Q: What surface of the target does the binder cover?

A: A mostly helical patch, with adjoining loops, on an Fe-S metabolism associated domain-containing protein from Pseudomonadota. It mixes hydrophobic and charged side chains. All structures and outcomes here are computed predictions, not measurements.

Q: The target sequence is: METFSIDYPRVVETFEFLQDWDARYHFITELGEKLENYPDEERIDLYLVPECMSTVYIRAIRGSGGFFTFRGDCDTSTVKGVVAILLAMFNGKTAQEIEEFDADAEFEKLGLFEHLSPSRHVGVYAMVQRVKRQVSAIELTQD

The starting minibinder, 68 residues long, is: MSVEKKAKKLAKEVIKKVKKGEITEKEIKKIFAKKIAKELSYEDANAYLDAYHEVMKEYRRERRRRGQ

Computed backbone of the complex, before any changes:
Amino acid sequence: METFSIDYPRVVETFEFLQDWDARYHFITELGEKLENYPDEERIDLYLVPECMSTVYIRAIRGSGGFFTFRGDCDTSTVKGVVAILLAMFNGKTAQEIEEFDADAEFEKLGLFEHLSPSRHVGVYAMVQRVKRQVSAIELTQD
Amino acid sequence: MSVEKKAKKLAKEVIKKVKKGEITEKEIKKIFAKKIAKELSYEDANAYLDAYHEVMKEYRRERRRRGQ
């Protein structure tokens, strides 16, 4: 079975070809549509990112070997695409790699912060911190 | 015809121009940017990115042969 996972280096490369922001927004929306269905039982405060104006859920999942995967959802299409990009940045990393990863610098490199509303910029920062806090908490229980 | 087959066919046509010295790197990027922008799905973009890299591998080989 071929995975439908999003490869972050390919997202970066596609952005380099798409110089028009209307095209980039359409591509971002397409990425959001590739997120797996989010389980209804996980739509709880534990996984909510309350700083976001949209309703955003993110759950970190520790797999075998200490590599993390993620579930994510959002009720608006553009922000859901941003969630998909964020999850692609962190997917398949160890807790240490996630802690050391500068996701804010990556979003800036893509030019997304300049094209998001100020409230969505705050929301992206909150999503990154939520990922890192969840991963850190999970890793502490692995002793 | 699948997008993967279309992308491979495009790569072959552009490589012919590369071997004849009839195309620049800027022109190659423009051709592939147009295809990627038209489809916008993740999978279709990946097919054209693979094709682009195949063309660029040949482009760089030809530049070395010509000492450029």

Each candidate is compared with the incumbent, the best design so far. Binder Y42, in helix 3, rests against target I6, F27, L31 and K34 and hydrogen-bonds to the backbone of target D7. Does Y42E raise, lower or preserve predicted binding?

A: It lowers predicted binding sharply, leaving no reliable bound arrangement. Glutamate probably suits this site poorly because it puts a charge among largely hydrophobic neighbours and cannot fill the ring's space.

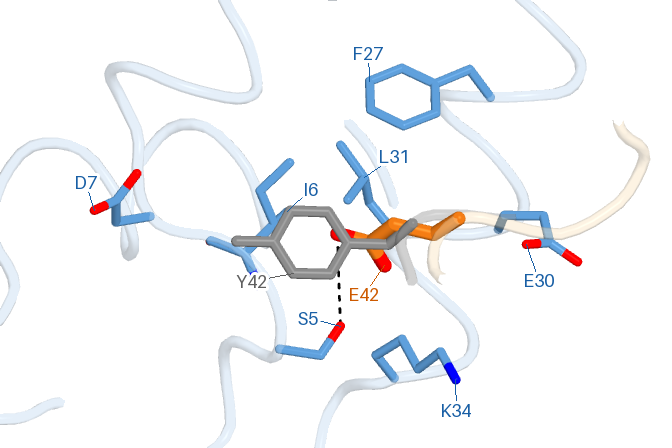
Y42E, with the old side chain in gray, the new in orange, and target residues including I6, D7, F27, L31 and K34 in blue. In every panel, a dashed line is a polar contact in that particular model; the text follows the consensus of the predictions, so the two can differ.

Q: S41V/Y42F changes that tyrosine along with binder S41, a loop residue that grazes target E30. Which direction does predicted binding move?

A: Steeply downward, and the binder's placement becomes uncertain. The pair removes the hydroxyl at both positions and puts a branched side chain in the loop, but this candidate alone cannot apportion the blame.

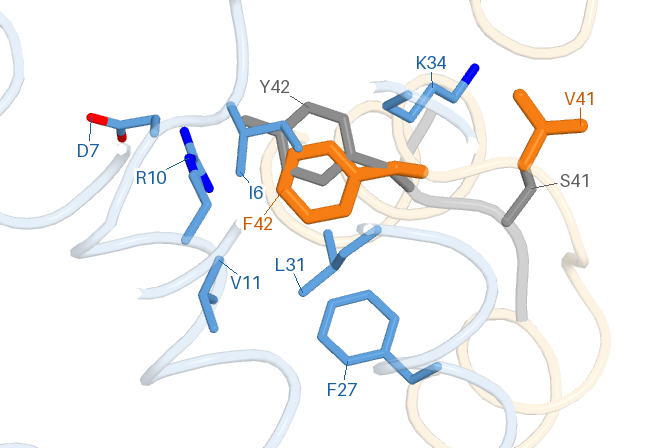
S41V/Y42F, shown with target I6, D7, R10, F27, L31 and K34.

Q: Binder D50, in helix 3, forms a salt bridge with target R10. Is D50Y worth pursuing?

A: No, it is predicted to bind far worse, with no dependable fit. A neutral tyrosine cannot replace the charge pairing with the arginine, which is the likely cost.

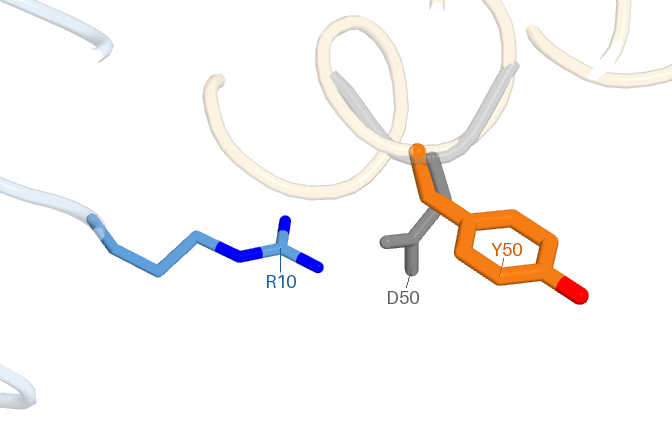
D50Y laid onto the earlier design's pose, beside target R10.

Q: Y42G removes the binder side chain that lies against target I6, F27, L31 and K34. What does it do to the interaction?

A: It greatly loosens the modelled interaction, and the binding position is unresolved. Glycine offers nothing to replace the ring, and its flexibility may also weaken helix 3.

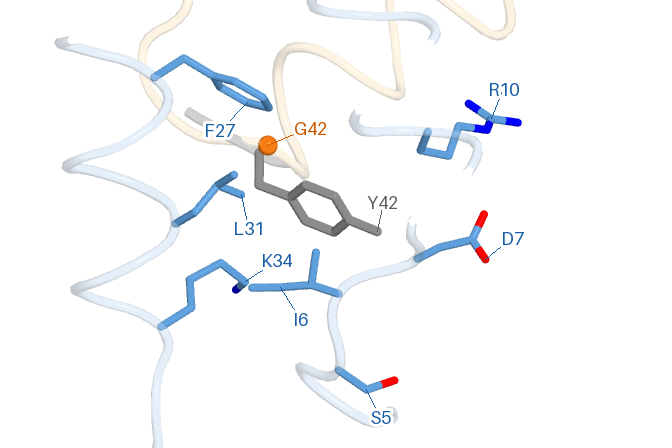
Y42G laid onto the earlier design's pose, among target I6, D7, F27, L31 and K34.

Q: Binder I36, in helix 2, sits against target F17 and L18. Does I36V raise, lower or preserve predicted binding?

A: It lowers it, and the predicted complex is too uncertain to show new contacts. Valine is still hydrophobic but one carbon smaller, so it may fall short of those two side chains.

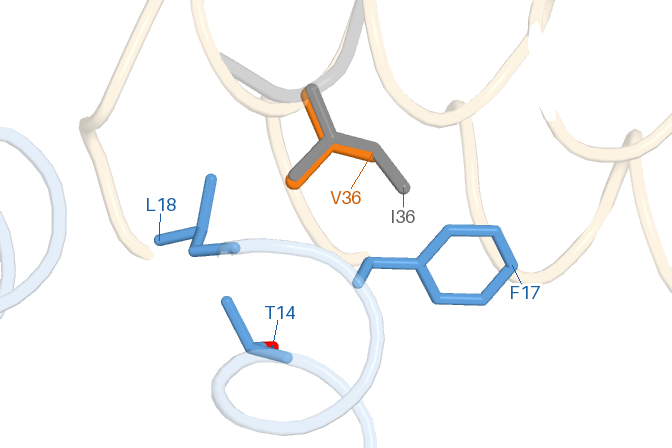
I36V with target T14, F17 and L18.

Q: Binder N46, in helix 3, lies against target R10 and hydrogen-bonds to it through its backbone. Which way does predicted binding move with N46E?

A: Far downward, with no trustworthy placement. An acid near an arginine sounds attractive, but the longer glutamate may fit badly, or crowd negative charge beside binder D50.

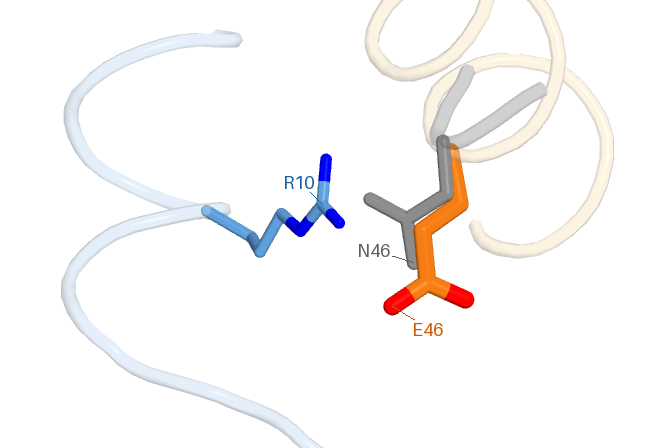
N46E beside target R10.

Q: D50W replaces the binder aspartate that pairs with target R10. Is that variant worth pursuing?

A: No, its expected binding is much worse, and no clear docking emerges. Both aromatic replacements fare badly, which suggests that a large ring cannot stand in for the salt bridge.

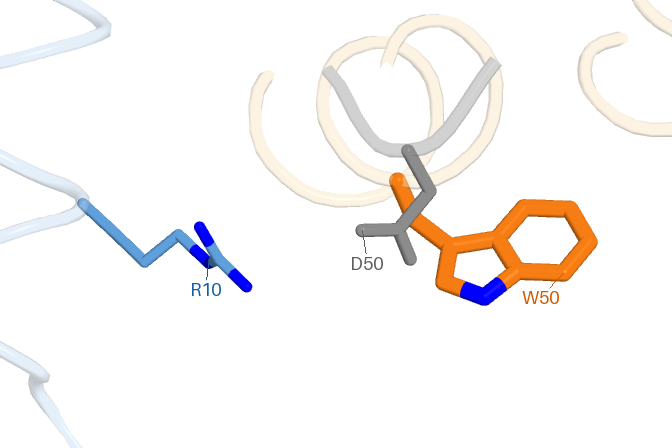
D50W beside target R10.

Q: Binder Y42 has both its ring contacts and its hydrogen bond to the target D7 backbone. Say what Y42F alone does to the interaction.

A: It loosens the predicted interaction severely and leaves the bound geometry in doubt. Phenylalanine lacks only the hydroxyl, so that hydrogen bond probably matters a great deal. This change could account for the S41V/Y42F result by itself. The starting design remains the incumbent.

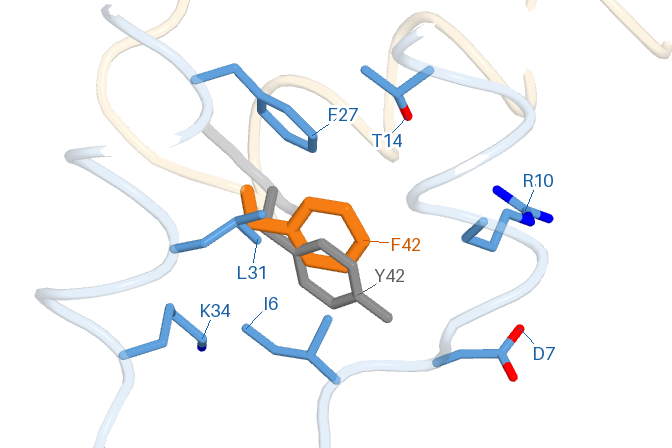
Y42F among target I6, D7, F27, L31 and K34.

Q: Binder A37, in helix 2, only brushes target L18. Does A37K raise, lower or preserve predicted binding?

A: It raises predicted binding, and A37K joins the incumbent. The lysine lies against target L18 and A23. No salt bridge appears, so the gain plausibly comes from its long hydrocarbon stem covering surface that alanine cannot reach.

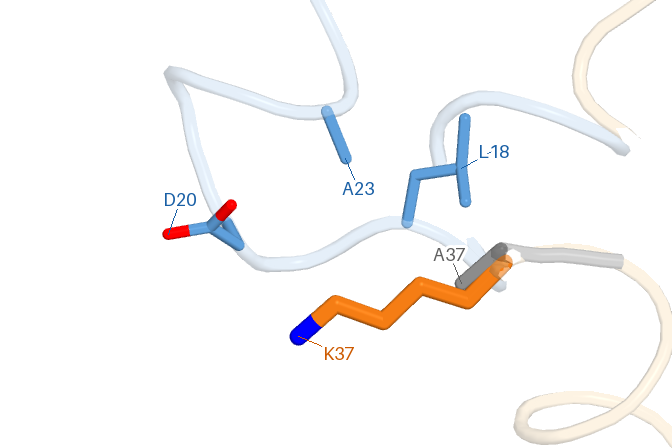
A37K with target L18, D20 and A23.

Q: Binder E43, in helix 3, leans on target K34 and forms a salt bridge with it. Which direction does predicted binding move with E43S?

A: Downward. Serine hydrogen-bonds to target K34, while binder A33 gains contact with target F17 and binder Y42 with target F27. These apparently do not make up for the lost charge pair.

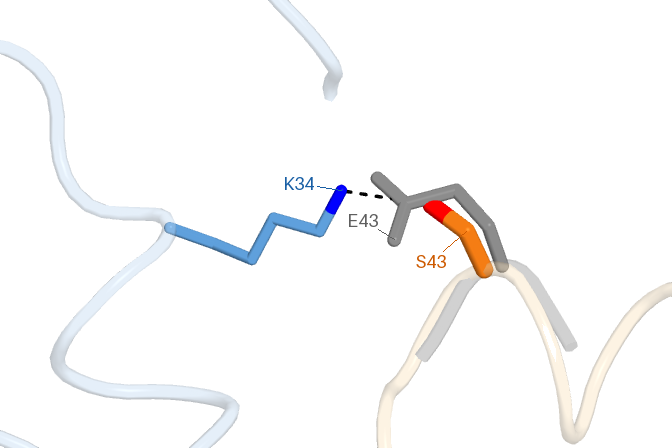
E43S beside target K34.

Q: Binder A33, in helix 2, has only a glancing contact with target F17. Is A33G worth pursuing?

A: No, it is predicted to bind worse. Glycine skims target F17 too, so the contacts do not explain the drop. Its lower preference for helices might contribute.

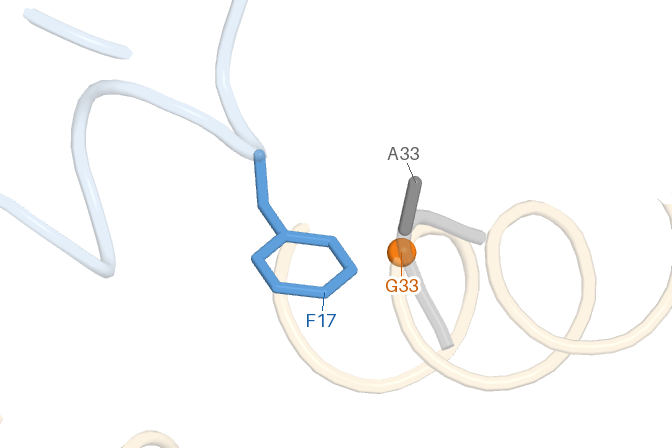
A33G beside target F17.

Q: E43D shortens the binder acid that rests on and pairs with target K34. What does it do to the interaction?

A: It tightens the computed interaction, so the incumbent now carries A37K/E43D. Aspartate keeps the salt bridge without the packing, and binder N46 gains a hydrogen bond to target R10. Taken with E43S, this suggests that the charge matters and that a shorter acid lets the helix settle more favorably.

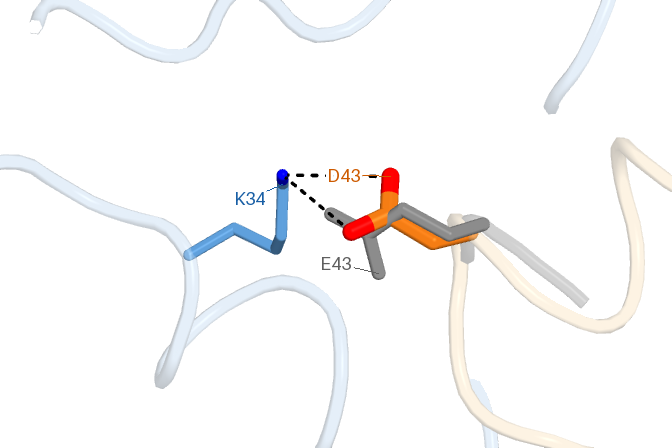
E43D beside target K34.

Q: In this incumbent, binder A33 still just grazes target F17. Does A33G raise, lower or preserve predicted binding here?

A: It lowers predicted binding again. The faint contact persists with glycine, so the contacts still offer no explanation, and alanine stays.

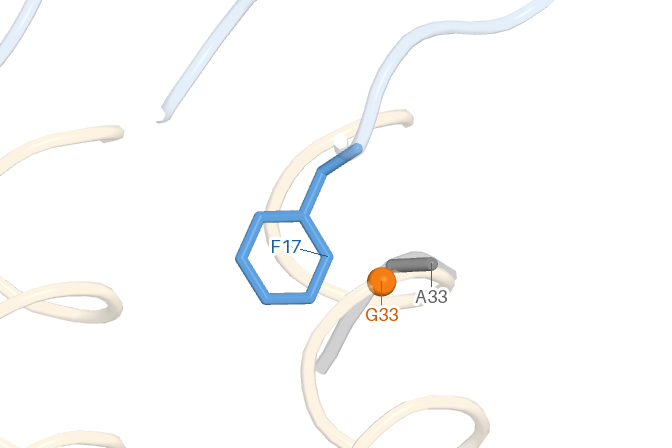
A33G shown with target F17.

Q: Binder A45, in helix 3, lightly touches target T14. Which way does predicted binding move with A45K?

A: Downward. The lysine presses against target T14 and F27 and forms a salt bridge with target E30. However, binder I36 loses contact with target L18, and binder L40 with target L18 and H26. The larger side chain seems to win its own contacts by displacing existing ones.

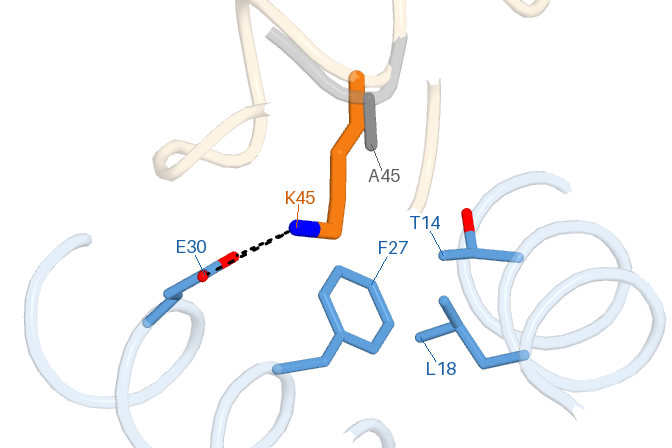
A45K among target T14, L18, F27 and E30.

Q: Binder K30 and K35, both in helix 2, make no lasting contact with the target. Is K30E/K35A worth pursuing?

A: Yes, it is predicted to bind better, and both changes enter the incumbent. Neither new residue engages the target consistently, but binder F32 now rests on target F17. Reducing the positive charge of this lysine-rich helix may steady or shift it. Neither change can be credited separately.

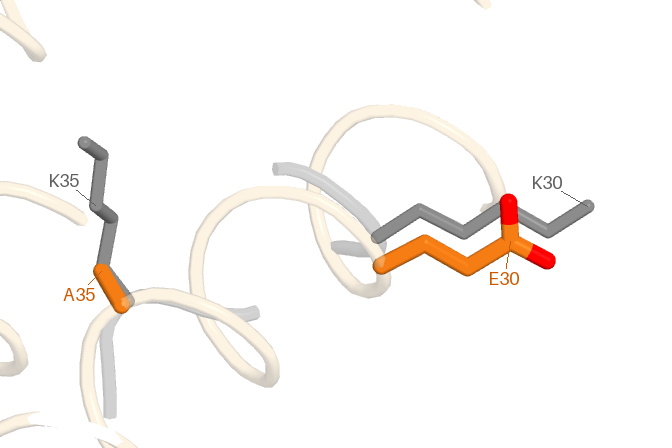
K30E/K35A, with no target residue close enough to be drawn.

Q: Say what F32R, which replaces that binder phenylalanine against target F17, does to the interaction.

A: It loosens the modelled interaction drastically, and the binder can no longer be placed with confidence. A charged arginine probably spoils the aromatic contact, and it might disturb the binder's own packing too.

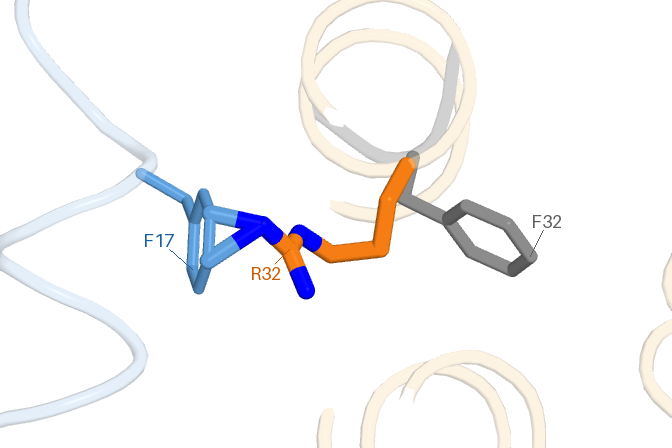
F32R beside target F17.

Q: Binder A33 now sits firmly against target F17. Does A33G raise, lower or preserve predicted binding in this setting?

A: It roughly preserves predicted binding, so the incumbent stands. Glycine only brushes target F17, and binder F32 loses its contact with that ring. The contacts do not explain why these losses are tolerated here when the same change hurts the earlier designs.

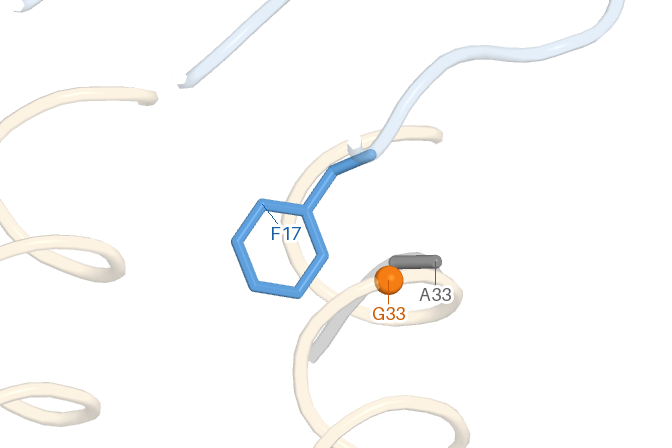
A33G next to target F17.

Q: Which design comes out best overall?

A: The one carrying K30E/K35A/A37K/E43D. It is predicted to bind far better than the start, and its interface is modelled with confidence. Its sequence is: MSVEKKAKKLAKEVIKKVKKGEITEKEIKEIFAKAIKKELSYDDANAYLDAYHEVMKEYRRERRRRGQ

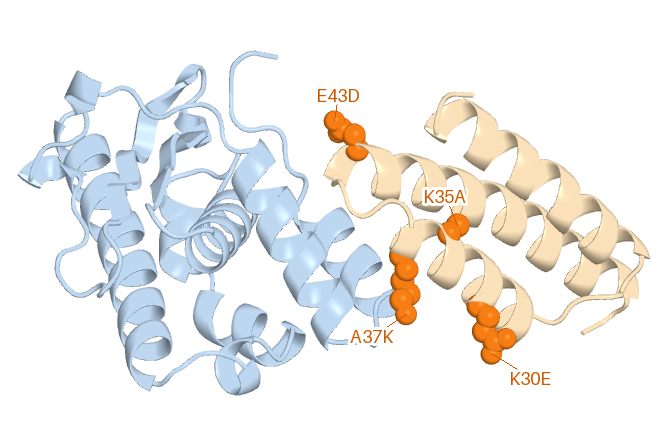
The whole final complex, with the target pale blue, the binder pale orange and the side chains that differ from the start as orange spheres.

Q: What does this target want from a binder?

A: The predictions favor hydrophobic cover over target F17 and L18. Binder K29, F32, A33, I36, L49 and Y52 surround the former, while binder I36, K37 and L40 cover the latter. Within that group, they prefer phenylalanine to arginine at 32, isoleucine to valine at 36, and the long lysine to alanine at 37. At binder position 42 they favor tyrosine, with its ring against target I6, L31 and K34 and its hydroxyl available to the target D7 backbone.

They also favor short polar partners for the target's basic residues: binder D43 for target K34, and binder N46 and D50 for target R10. Binder H53 hydrogen-bonds to target E13, though no candidate tests it. Away from direct contact, K30E/K35A is favored as a pair.

The changes to avoid in the binder are losing the tyrosine at 42, dropping the acid at 43 or 50, and placing glutamate at 46. Glycine at 33 is neutral at best. Lysine at 45 is also disfavored, and it shows why new contacts must be weighed against those lost elsewhere.